The target is the RNA-binding protein KhpA, or possibly one domain of it, from a member of the bacterial candidate phyla. The site covers several strands, a neighbouring helical surface and nearby loops, and it mixes charged side chains with exposed hydrophobic ones.

Target sequence: MEDLLKYILEQIASSPEKIKVERSDEEAATVFTINAKDEDKGKIIGKGGKNIKAIRDIVSIIARKENKRVFLKVE

The binder is an antibody Fv, starting from: VH: EVKLVESEGGLVQPGSSMKFSCTASGFTFSKSLMAWVRQVPGKGLEWVANILDKSYDTDYLDSLKSRFIISRDNAKNILYLQMSSLKSEDTATYYCARDSLAGLFDYWGQGTTLTVSS VL: DIVMTQSQKFMSTSVGDRVSVTCKASQNINLFLAWYQQKPGQSPKALIYSASKRNSGVPDRFTGSGSGTDFTLTINNVQSEDLAYFCQQSAGPPLTFGGGTKLEIK

Modelled complex:
């Protein structure tokens, strides 16, 4: 999950070397905290959150095999 | 004390729009995963939508995502549900709920009833 | 979507009895199951998470068990109130609930 997420984010970002992904495993969910340059945050989120929802949906396919919900935070 | 209070419900005609609000207190609302869950009278519960602490990370029941919009105002501690193109099947009691990330809705509002009928 | 089935919609019982409410998932959900209690005219109240862990303040007369696809809420010393019980899976979106089991108490 984490490697797939980071790969996708790096393809979107203008400064892929600044992409950091932190994983937190909650009781019944996995939360990924994404750090990026401010200019890349808009690209990652997309208009109306369209991009980040699509990214979450892709990552969630892997999480369903692990029976876990996925949440993405951009900080 | 955790408290969630939904706005007043109503009776509307099919095709109408309606917006519910939920005022939160007693916890750090801006850092909490929030959800709407609805219940048709005499039936089970149905998850409608959730929203993470940021307003852009939303998720919906697939059948509703073209008509329903979940949003939040973290400065006012208010959760919203905007509903459009309402159908008779949307008749239900709507609950504001906090999602604990332990797979549990640990706090619920008292619920607000929407009736969609001709 | 993961379908949650509570095959017993109504169960007759008496105050003081032990009763078991069952819930079956259409696929493996490991331990990601919650139970709720609902009184008439009230919102649901959280009872159990992770199949067997009691939520804060829930009496130990409520016991959750099971894993995978078959889950049970055991209620000891049934009280004299009209109550409904719902299961809910959290293994994957959409989150889904069972249809509920209402205890009919004399």
């Amino acid at each position: 999950m984490e490697d797939l997420l980071k790969y996708i984010l790096e393809q979107i970002a203008s400064s892929p070397e600044k992409i950091k992904v932190e994983r937190s495993d909650e009781e019944a969910a996995t939360v990924f905290t994404i750090n990026a340059k401010d200019e890349d945050k808009g690209k990652i989120i997309g208009k109306g959150g369209k991009n980040i929802k699509a990214i979450r949906d892709i990552v969630s396919i892997i999480a369903r095999k692990e029976n876990k919900r996925v949440f993405l935070k951009v900080e | 004390e955790v408290k969630l209070v939904e706005s007043e419900g109503g009776l509307v005609q099919p095709g109408s729009s309606m917006k519910f609000s939920c005022t939160a207190s007693g916890f750090t609302f801006s850092k909490s995963l929030m959800a709407w869950v609805r219940q048709v009278p005499g039936k089970g519960l149905e998850w409608v939508a959730n929203i993470l602490d940021k307003s852009y990370d939303t998720d919906y029941l697939d059948s509703l995502k073209s008509r329903f919009i979940i949003s939040r105002d973290n400065a006012k501690n208010i959760l919203y549900l905007q509903m459009s193109s309402l159908k008779s099947e949307d008749t239900a009691t709507y609950y504001c709920a906090r999602d604990s990330l332990a797979g549990l809705f640990d706090y619920w509002g008292q619920g607000t009833t929407l009736t969609v009928s001709s | 979507d993961i379908v949650m089935t509570q095959s017993q919609k109504f169960m007759s019982t008496s105050v003081g009895d032990r009763v078991s409410v069952t819930c079956k998932a259409s696929q493996n959900i490991n331990l990601f199951l919650a139970w709720y209690q609902q009184k008439p005219g009230q919102s649901p109240k959280a009872l159990i998470y992770s199949a067997s862990k009691r939520n804060s303040g829930v009496p130990d007369r409520f016991t959750g068990s099971g894993s995978g696809t078959d889950f049970t809420l055991t209620i000891n010393n049934v009280q004299s109130e009209d109550l409904a019980y719902f299961c809910q899976q959290s293994a994957g979106p959409p989150l889904t609930f069972g249809g509920g089991t209402k205890l009919e108490i004399k």

Residues are numbered sequentially along each chain, not by an antibody scheme. Binder residues are labelled heavy or light, and all others belong to the target. Every structure and outcome here comes from computation, with nothing measured by experiment.

Each mutant is built on the current lead, initially the starting design. In that model, heavy Leu33, Leu52 and Leu101 gather around target Phe71, heavy-chain aspartates pair with target Arg56, Arg69 and Lys73, and the light chain meets the loops carrying Glu27 and Asn67.

## Mutant 1: light 91

Predicted affinity following light A91E turns out lower. Glutamate rests against target Asn67 as alanine did, but finds no charged partner, and light Asn30 loses its own contact with Asn67. An unpaired charge at the interface may account for the cost.

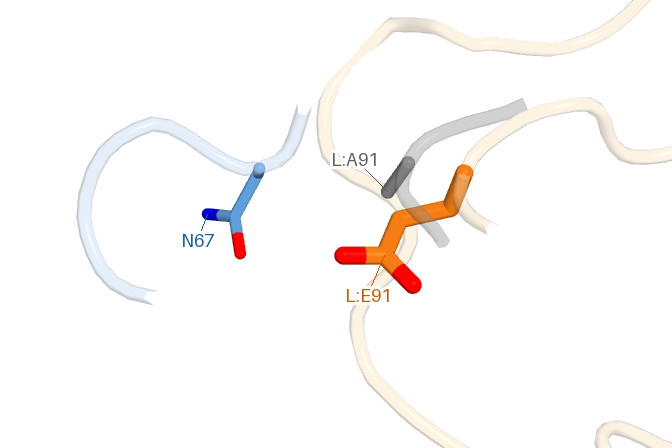
Light A91E is shown beside target Asn67, with the old side chain in gray, the new one in orange and the target in blue. Each close-up shows one of several predicted models, with close polar atoms joined by dashes; the text counts only contacts that most of the models share.

## Mutant 2: heavy 101 and 102

Modelling places heavy L101R/A102Y below the current lead. Heavy Leu101 lay against target Glu26 and Phe71 and shared a backbone hydrogen bond with Ala28, whereas arginine only grazes Glu27 and Ala28. Heavy Tyr102 trades alanine's Glu27 contact for Glu26, Ala29, Val31 and Phe71, plus a hydrogen bond to Lys73. These gains apparently cannot cover the losses, which include heavy Leu33 against Phe71 and the salt bridge from heavy Asp99 to Arg69.

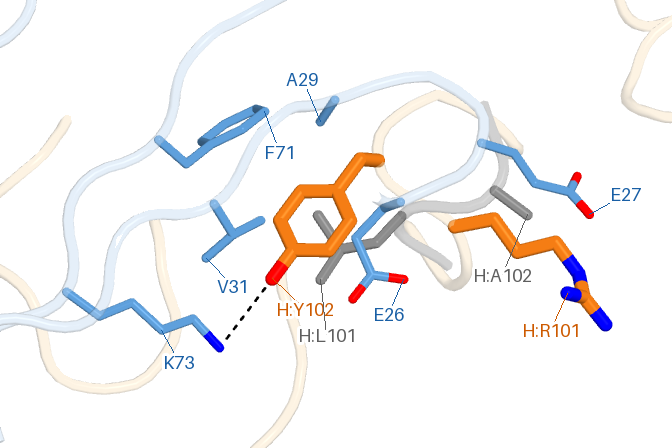
Heavy L101R/A102Y is shown with target Glu26, Glu27, Val31, Phe71 and Lys73, with the old binder laid onto the new pose.

## Mutant 3: heavy 56 and light 50

Judged against the current lead, heavy Y56N with light S50D confers greatly diminished predicted binding. No reliable pose emerges, so only the old contacts offer clues. Heavy Tyr56 covered target Ile45 and Ile52, which a small polar asparagine would do poorly. Light Ser50 hydrogen-bonded to Glu27, which an aspartate could repel.

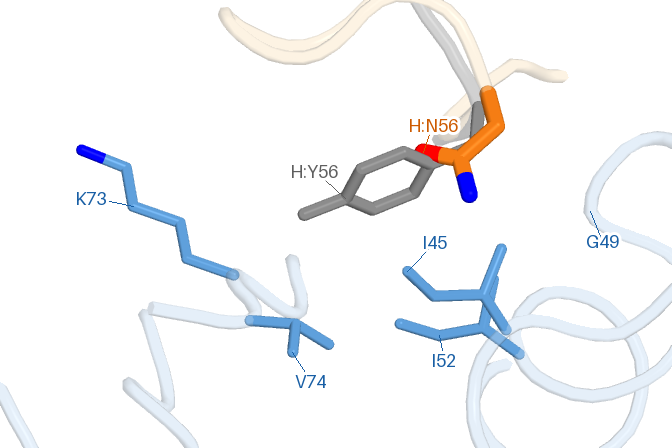
Heavy Y56N is laid onto the earlier pose near target Ile45, Ile52, Lys73 and Val74.

## Mutant 4: heavy 33

Heavy L33V, when placed in the current lead, leaves predicted binding about where it was. The shorter valine still reaches target Phe71, which may be enough here. A few contacts elsewhere lapse at little apparent cost, including the hydrogen bond from heavy Asn50 to Arg69. The lead keeps leucine.

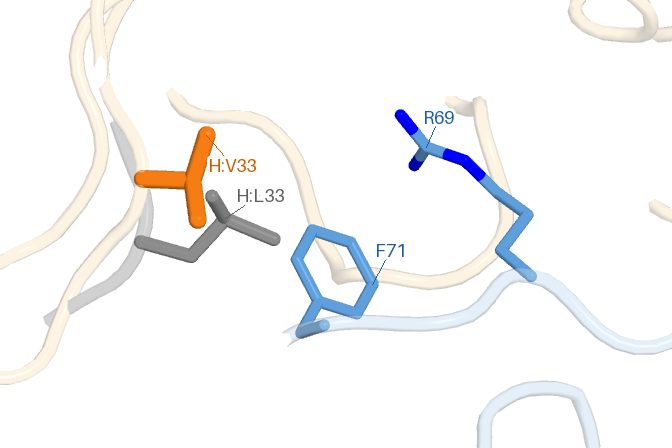
Heavy L33V is shown with target Arg69 and Phe71.

## Mutant 5: heavy 33, 52 and 103

The heavy L33V/L52P/G103F mutant is built from the current lead and is predicted to be much the weaker binder. It cannot be placed on the target with confidence. Since the valine is tolerated alone, suspicion falls on its companions. Proline may distort CDR-H2 where heavy Leu52 met Phe71 and Lys73, and phenylalanine may not fit where heavy Gly103 skimmed Ala28.

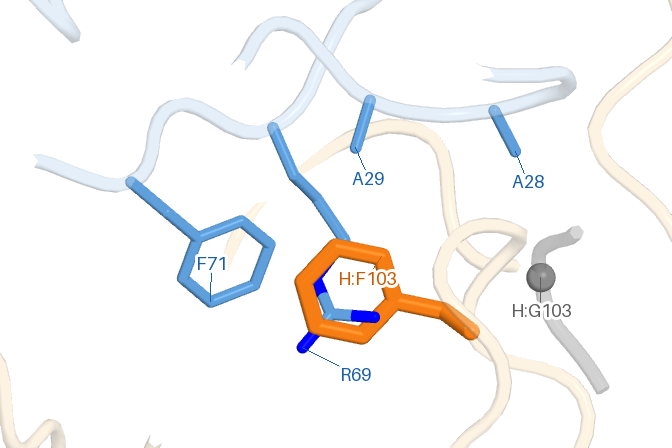
Heavy G103F is laid onto the earlier pose near target Ala28, Ala29, Arg69 and Phe71.

## Mutant 6: heavy 56 and 58

In the heavy Y56R/T58D mutant, predicted recognition of the target is far poorer, and the pose is uncertain. Heavy Tyr56 sat on Ile45 and Ile52, while heavy Thr58 hydrogen-bonded to Lys53 and made a backbone hydrogen bond to Arg56. Arginine seems ill suited to a hydrophobic patch with basic neighbours, though either substitution could be responsible.

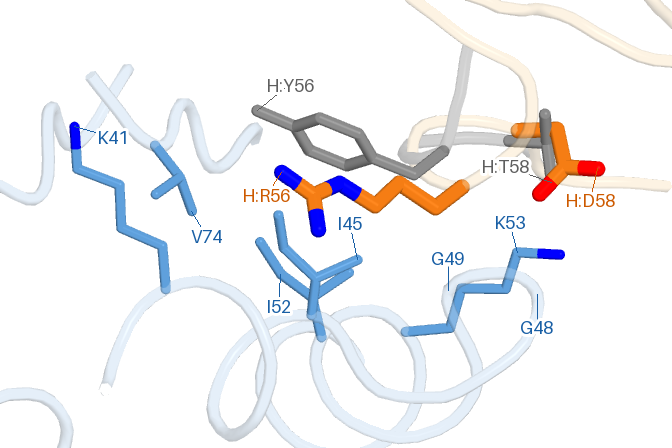
Heavy Y56R/T58D is laid onto the earlier pose near target Ile45, Ile52, Lys53 and Val74.

## Mutant 7: heavy 101 and light 30

Computed affinity following heavy L101Y with light N30Y turns out higher, and this mutant becomes the current lead. Heavy Tyr101 keeps target Phe71, exchanges Glu26 for Val31, and makes its backbone hydrogen bond to Arg69 instead of Ala28. Light Tyr30 lies against Arg64, where asparagine touched Asn67. Light Phe32 also gains Arg64, and light Leu31 picks up Asn67, while the salt bridge from heavy Asp57 to Arg56 is lost.

Aromatic rings sit well against arginine, which may help, but this mutant alone cannot apportion the credit.

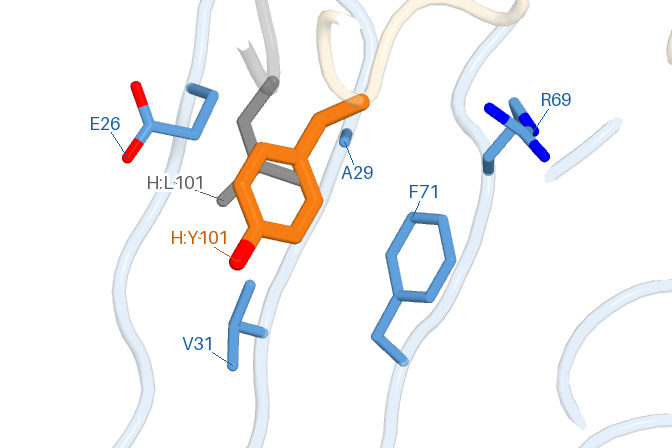
Heavy L101Y is shown with target Glu26, Ala29, Val31, Arg69 and Phe71.

## Mutant 8: heavy 101

Modelling places the reversion heavy Y101L about level with the current lead. Leucine gives up target Val31 but retains Phe71 and the backbone hydrogen bond to Arg69. The ring therefore looks dispensable, which points to light N30Y as the source of the preceding gain. The lead keeps both tyrosines.

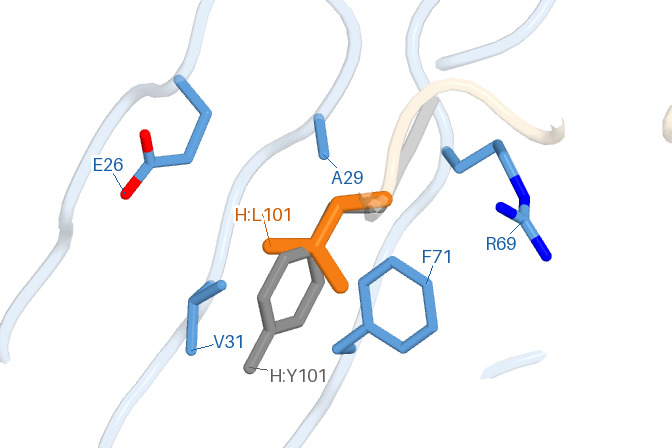
Heavy Y101L is shown with target Glu26, Ala29, Val31, Arg69 and Phe71.

## Mutant 9: heavy 56 and 59, light 49

Judged against the current lead, heavy Y56R/D59G with light Y49F confers diminished predicted binding, in a different pose. Heavy Tyr56 covered target Ile45 and Ile52 and hydrogen-bonded to the Val74 backbone, and light Tyr49 hydrogen-bonded to Glu27. Neither replacement holds a steady contact. Heavy Gly59 loses the Arg56 salt bridge and merely brushes Glu27 and Ala28. Removing these anchors together probably lets the antibody shift.

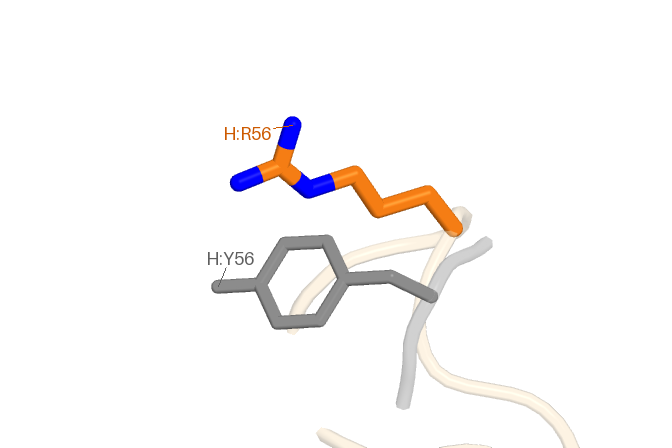
Heavy Y56R is shown with the old binder laid onto the new pose and no target residue near enough to draw.

## Mutant 10: heavy 33 and light 32

Placed in the current lead, heavy L33I with light F32Y shifts predicted binding very unfavorably. Isoleucine still meets target Phe71. Light Tyr32 keeps phenylalanine's contacts with Arg64, Asn67, Lys68 and Arg69, and adds a hydrogen bond to the Lys68 backbone. Elsewhere, some packing is lost and salt bridges appear. The contacts do not explain so large a drop.

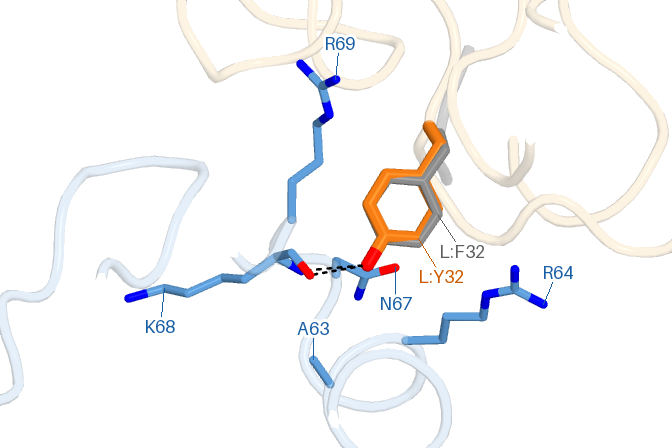
Light F32Y is shown with target Arg64, Asn67, Lys68 and Arg69.

## Mutant 11: heavy 59

The heavy D59W mutant, built from the current lead, is predicted to be by far the weaker binder. Tryptophan lies against target Arg56 and Phe71 but cannot reproduce aspartate's salt bridge to Arg56. Heavy Asp57 takes up a bridge to that arginine without rescuing the result. This suggests that heavy position 59 needs the negative charge, a small side chain, or both.

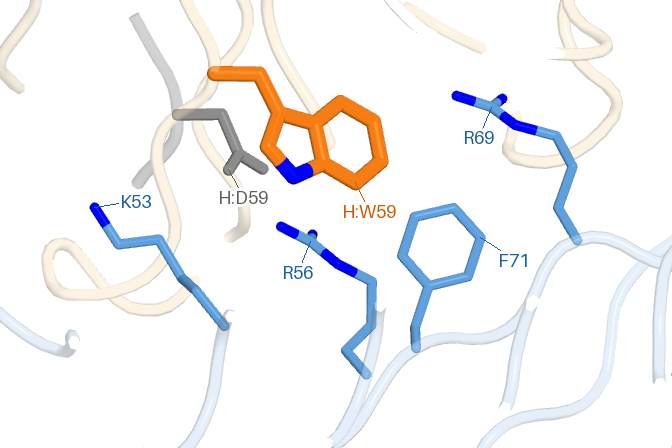
Heavy D59W is shown with target Lys53, Arg56, Arg69 and Phe71.

## Mutant 12: heavy 99 and light 32

With heavy D99Y and light F32L, modelled recognition of the target is poorer. The salt bridge from heavy Asp99 to Arg69 becomes a hydrogen bond from tyrosine. Light Leu32 retains Arg64 and Asn67 but no longer reaches Lys68 or Arg69. Both substitutions loosen the hold on Arg69, a plausible common cause.

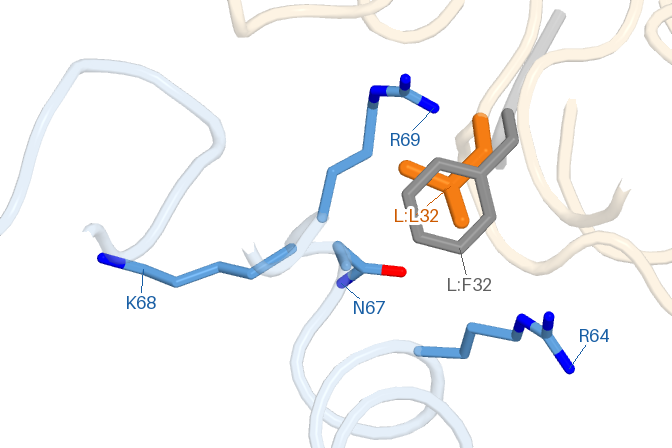
Light F32L is shown with target Arg64, Asn67, Lys68 and Arg69.

## Mutant 13: heavy 101, light 30 and 91

Predicted affinity following heavy Y101L with light Y30G/A91D turns out essentially unchanged, so the lead stands. Light Gly30 nearly loses touch with target Arg64, while light Asp91 forms a salt bridge to it in place of alanine's backbone hydrogen bond. Heavy Leu101 swaps Val31 for Glu26. Since that reversion is neutral alone, the new bridge may be offsetting the missing light-chain ring.

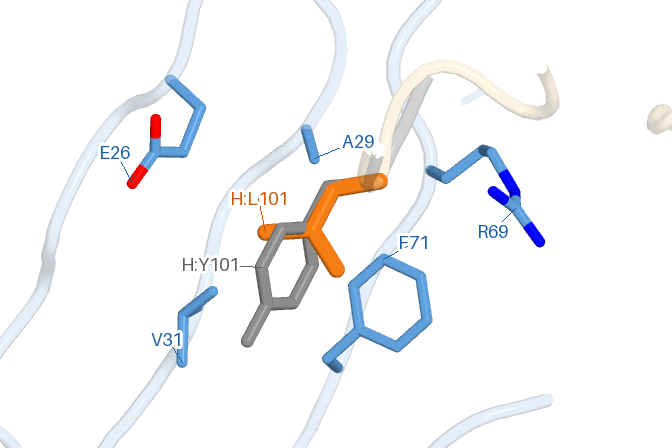
Heavy Y101L is shown among target Glu26, Ala29, Val31, Arg69 and Phe71.

## Mutant 14: heavy 101, light 31 and 91

Modelling places heavy Y101L with light L31K/A91D above the current lead, and all three substitutions are carried forward. Light Asp91 again pairs with target Arg64, but now light Tyr30 remains against that arginine and also reaches target Lys65. Light Lys31 keeps leucine's Asn67 contact and adds a backbone hydrogen bond to it. Heavy Leu101 still holds Phe71.

Having both ring and acid at Arg64 may explain the gain, although the lysine's share is not isolated. The earlier glutamate at light 91 is longer and was tried before light Tyr30 engaged Arg64, and either difference could explain its opposite result.

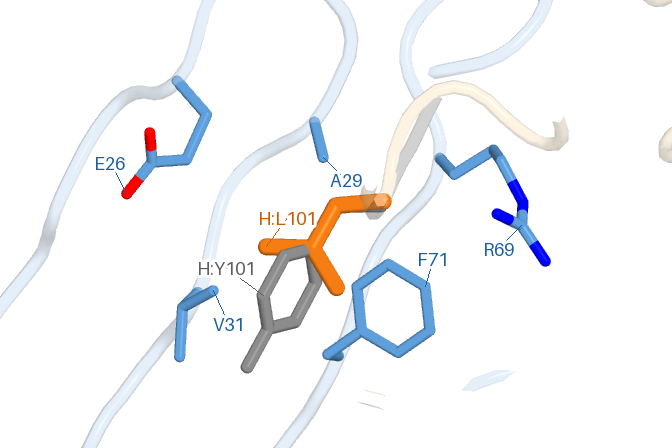
Heavy Y101L is shown beside target Glu26, Ala29, Val31, Arg69 and Phe71.

## Mutant 15: heavy 56 and 101, light 90

Judged against the current lead, heavy Y56I/L101T with light S90R confers sharply diminished predicted binding, with no dependable pose. Isoleucine lacks the hydroxyl available to heavy Tyr56 for bonding to the target Val74 backbone, and threonine offers Phe71 less hydrophobic surface than leucine. Arginine would bring a like charge to where light Ser90 touched Arg69. Any of these could contribute.

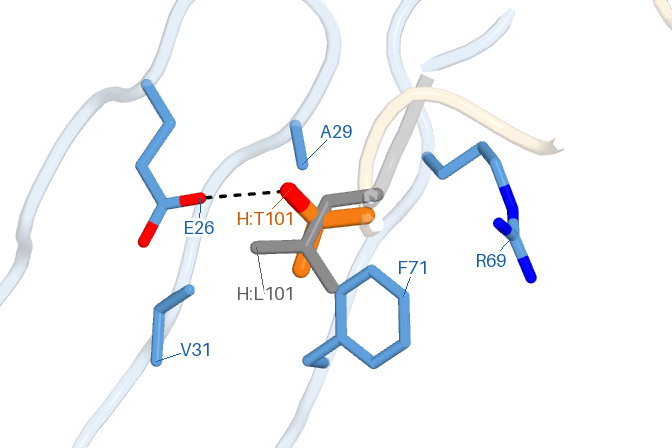
Heavy L101T is laid onto the earlier pose near target Glu26, Val31, Arg69 and Phe71.

## Mutant 16: heavy 103, light 30 and 31

Introduced into the current lead, heavy G103D with light Y30M/K31L shifts predicted binding strongly for the worse. The complex cannot be modelled reliably. Light Tyr30 lay against target Arg64 and Lys65, and light Lys31 engaged Asn67, so that region may loosen. Heavy Gly103 only grazed Arg69, and there may be no room for an aspartate despite its complementary charge.

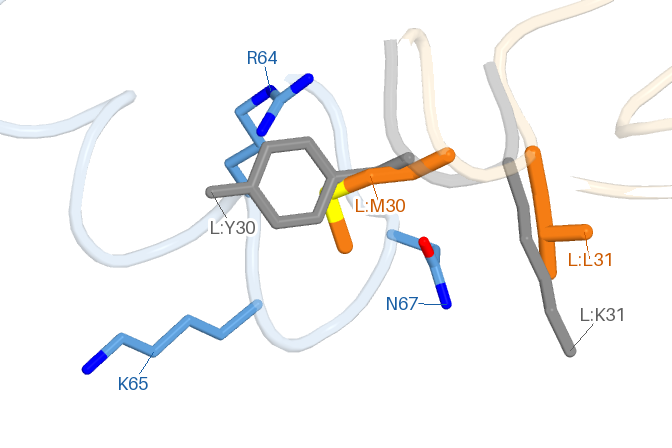
Light Y30M/K31L is laid onto the earlier pose near target Arg64, Lys65 and Asn67.

## Mutant 17: heavy 57

The heavy D57N mutant is built from the current lead and is predicted to be the stronger binder, so it is kept. Heavy Asp57 had no stable partner in the lead, whereas asparagine hydrogen-bonds to the backbone of target Leu72. An amide can donate a hydrogen bond where a carboxylate cannot, and shedding an unpaired charge may also help. Heavy Leu101 loses its Glu26 contact.

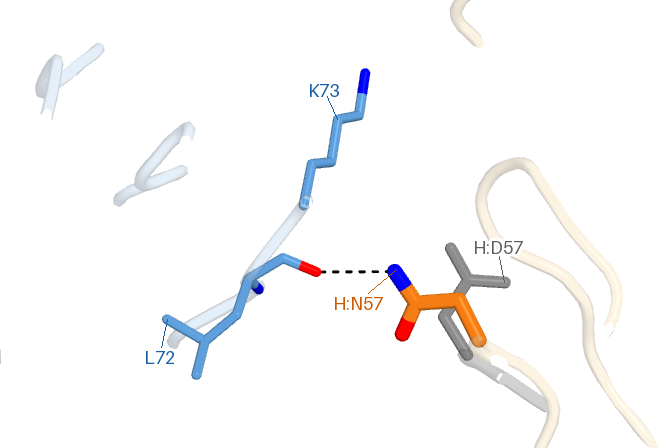
Heavy D57N is shown with target Leu72 and Lys73.

## The resulting design

The best design overall carries heavy D57N and light N30Y/L31K/A91D: VH: EVKLVESEGGLVQPGSSMKFSCTASGFTFSKSLMAWVRQVPGKGLEWVANILDKSYNTDYLDSLKSRFIISRDNAKNILYLQMSSLKSEDTATYYCARDSLAGLFDYWGQGTTLTVSS VL: DIVMTQSQKFMSTSVGDRVSVTCKASQNIYKFLAWYQQKPGQSPKALIYSASKRNSGVPDRFTGSGSGTDFTLTINNVQSEDLAYFCQQSDGPPLTFGGGTKLEIK

It is predicted to bind far better than the starting design, and its interface is modelled with confidence. One possible liability is that heavy Lys65 sits near the like charge of target Lys53.

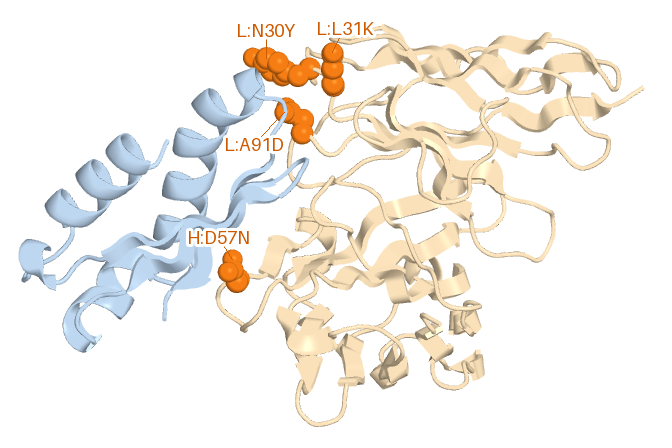
The whole final complex is shown with the target in pale blue, the binder in pale orange and the side chains that differ from the start as orange spheres.

The predictions favor short acidic side chains facing the target's arginines: heavy Asp59 at Arg56, heavy Asp99 at Arg69 and light Asp91 at Arg64. They also favor aromatic rings along the Arg64 to Arg69 stretch, supplied by light Tyr30 and Phe32, with light Lys31 beside Asn67. Light Tyr49 and light Lys53 give Glu27 a hydrogen bond and a counter-charge.

Target Phe71 is best surrounded by hydrophobic side chains, here heavy Leu33, Leu52 and Leu101, with valine tolerated at heavy 33 and tyrosine at heavy 101. Heavy Tyr56 suits the Ile45 and Ile52 patch while bonding to the Val74 backbone, and a neutral amide at heavy 57 suits the Leu72 backbone.

The predictions disfavor acids without a partner and a bulky ring in place of heavy Asp59. Every mutant that replaces heavy Tyr56, heavy Gly103 or light Phe32 also fares worse, as do those with arginine or threonine at heavy 101, although each carries other substitutions too. Extra contacts alone are a poor guide, and the models favor adding them while the established arginine salt bridges and hydrophobic packing stay in place.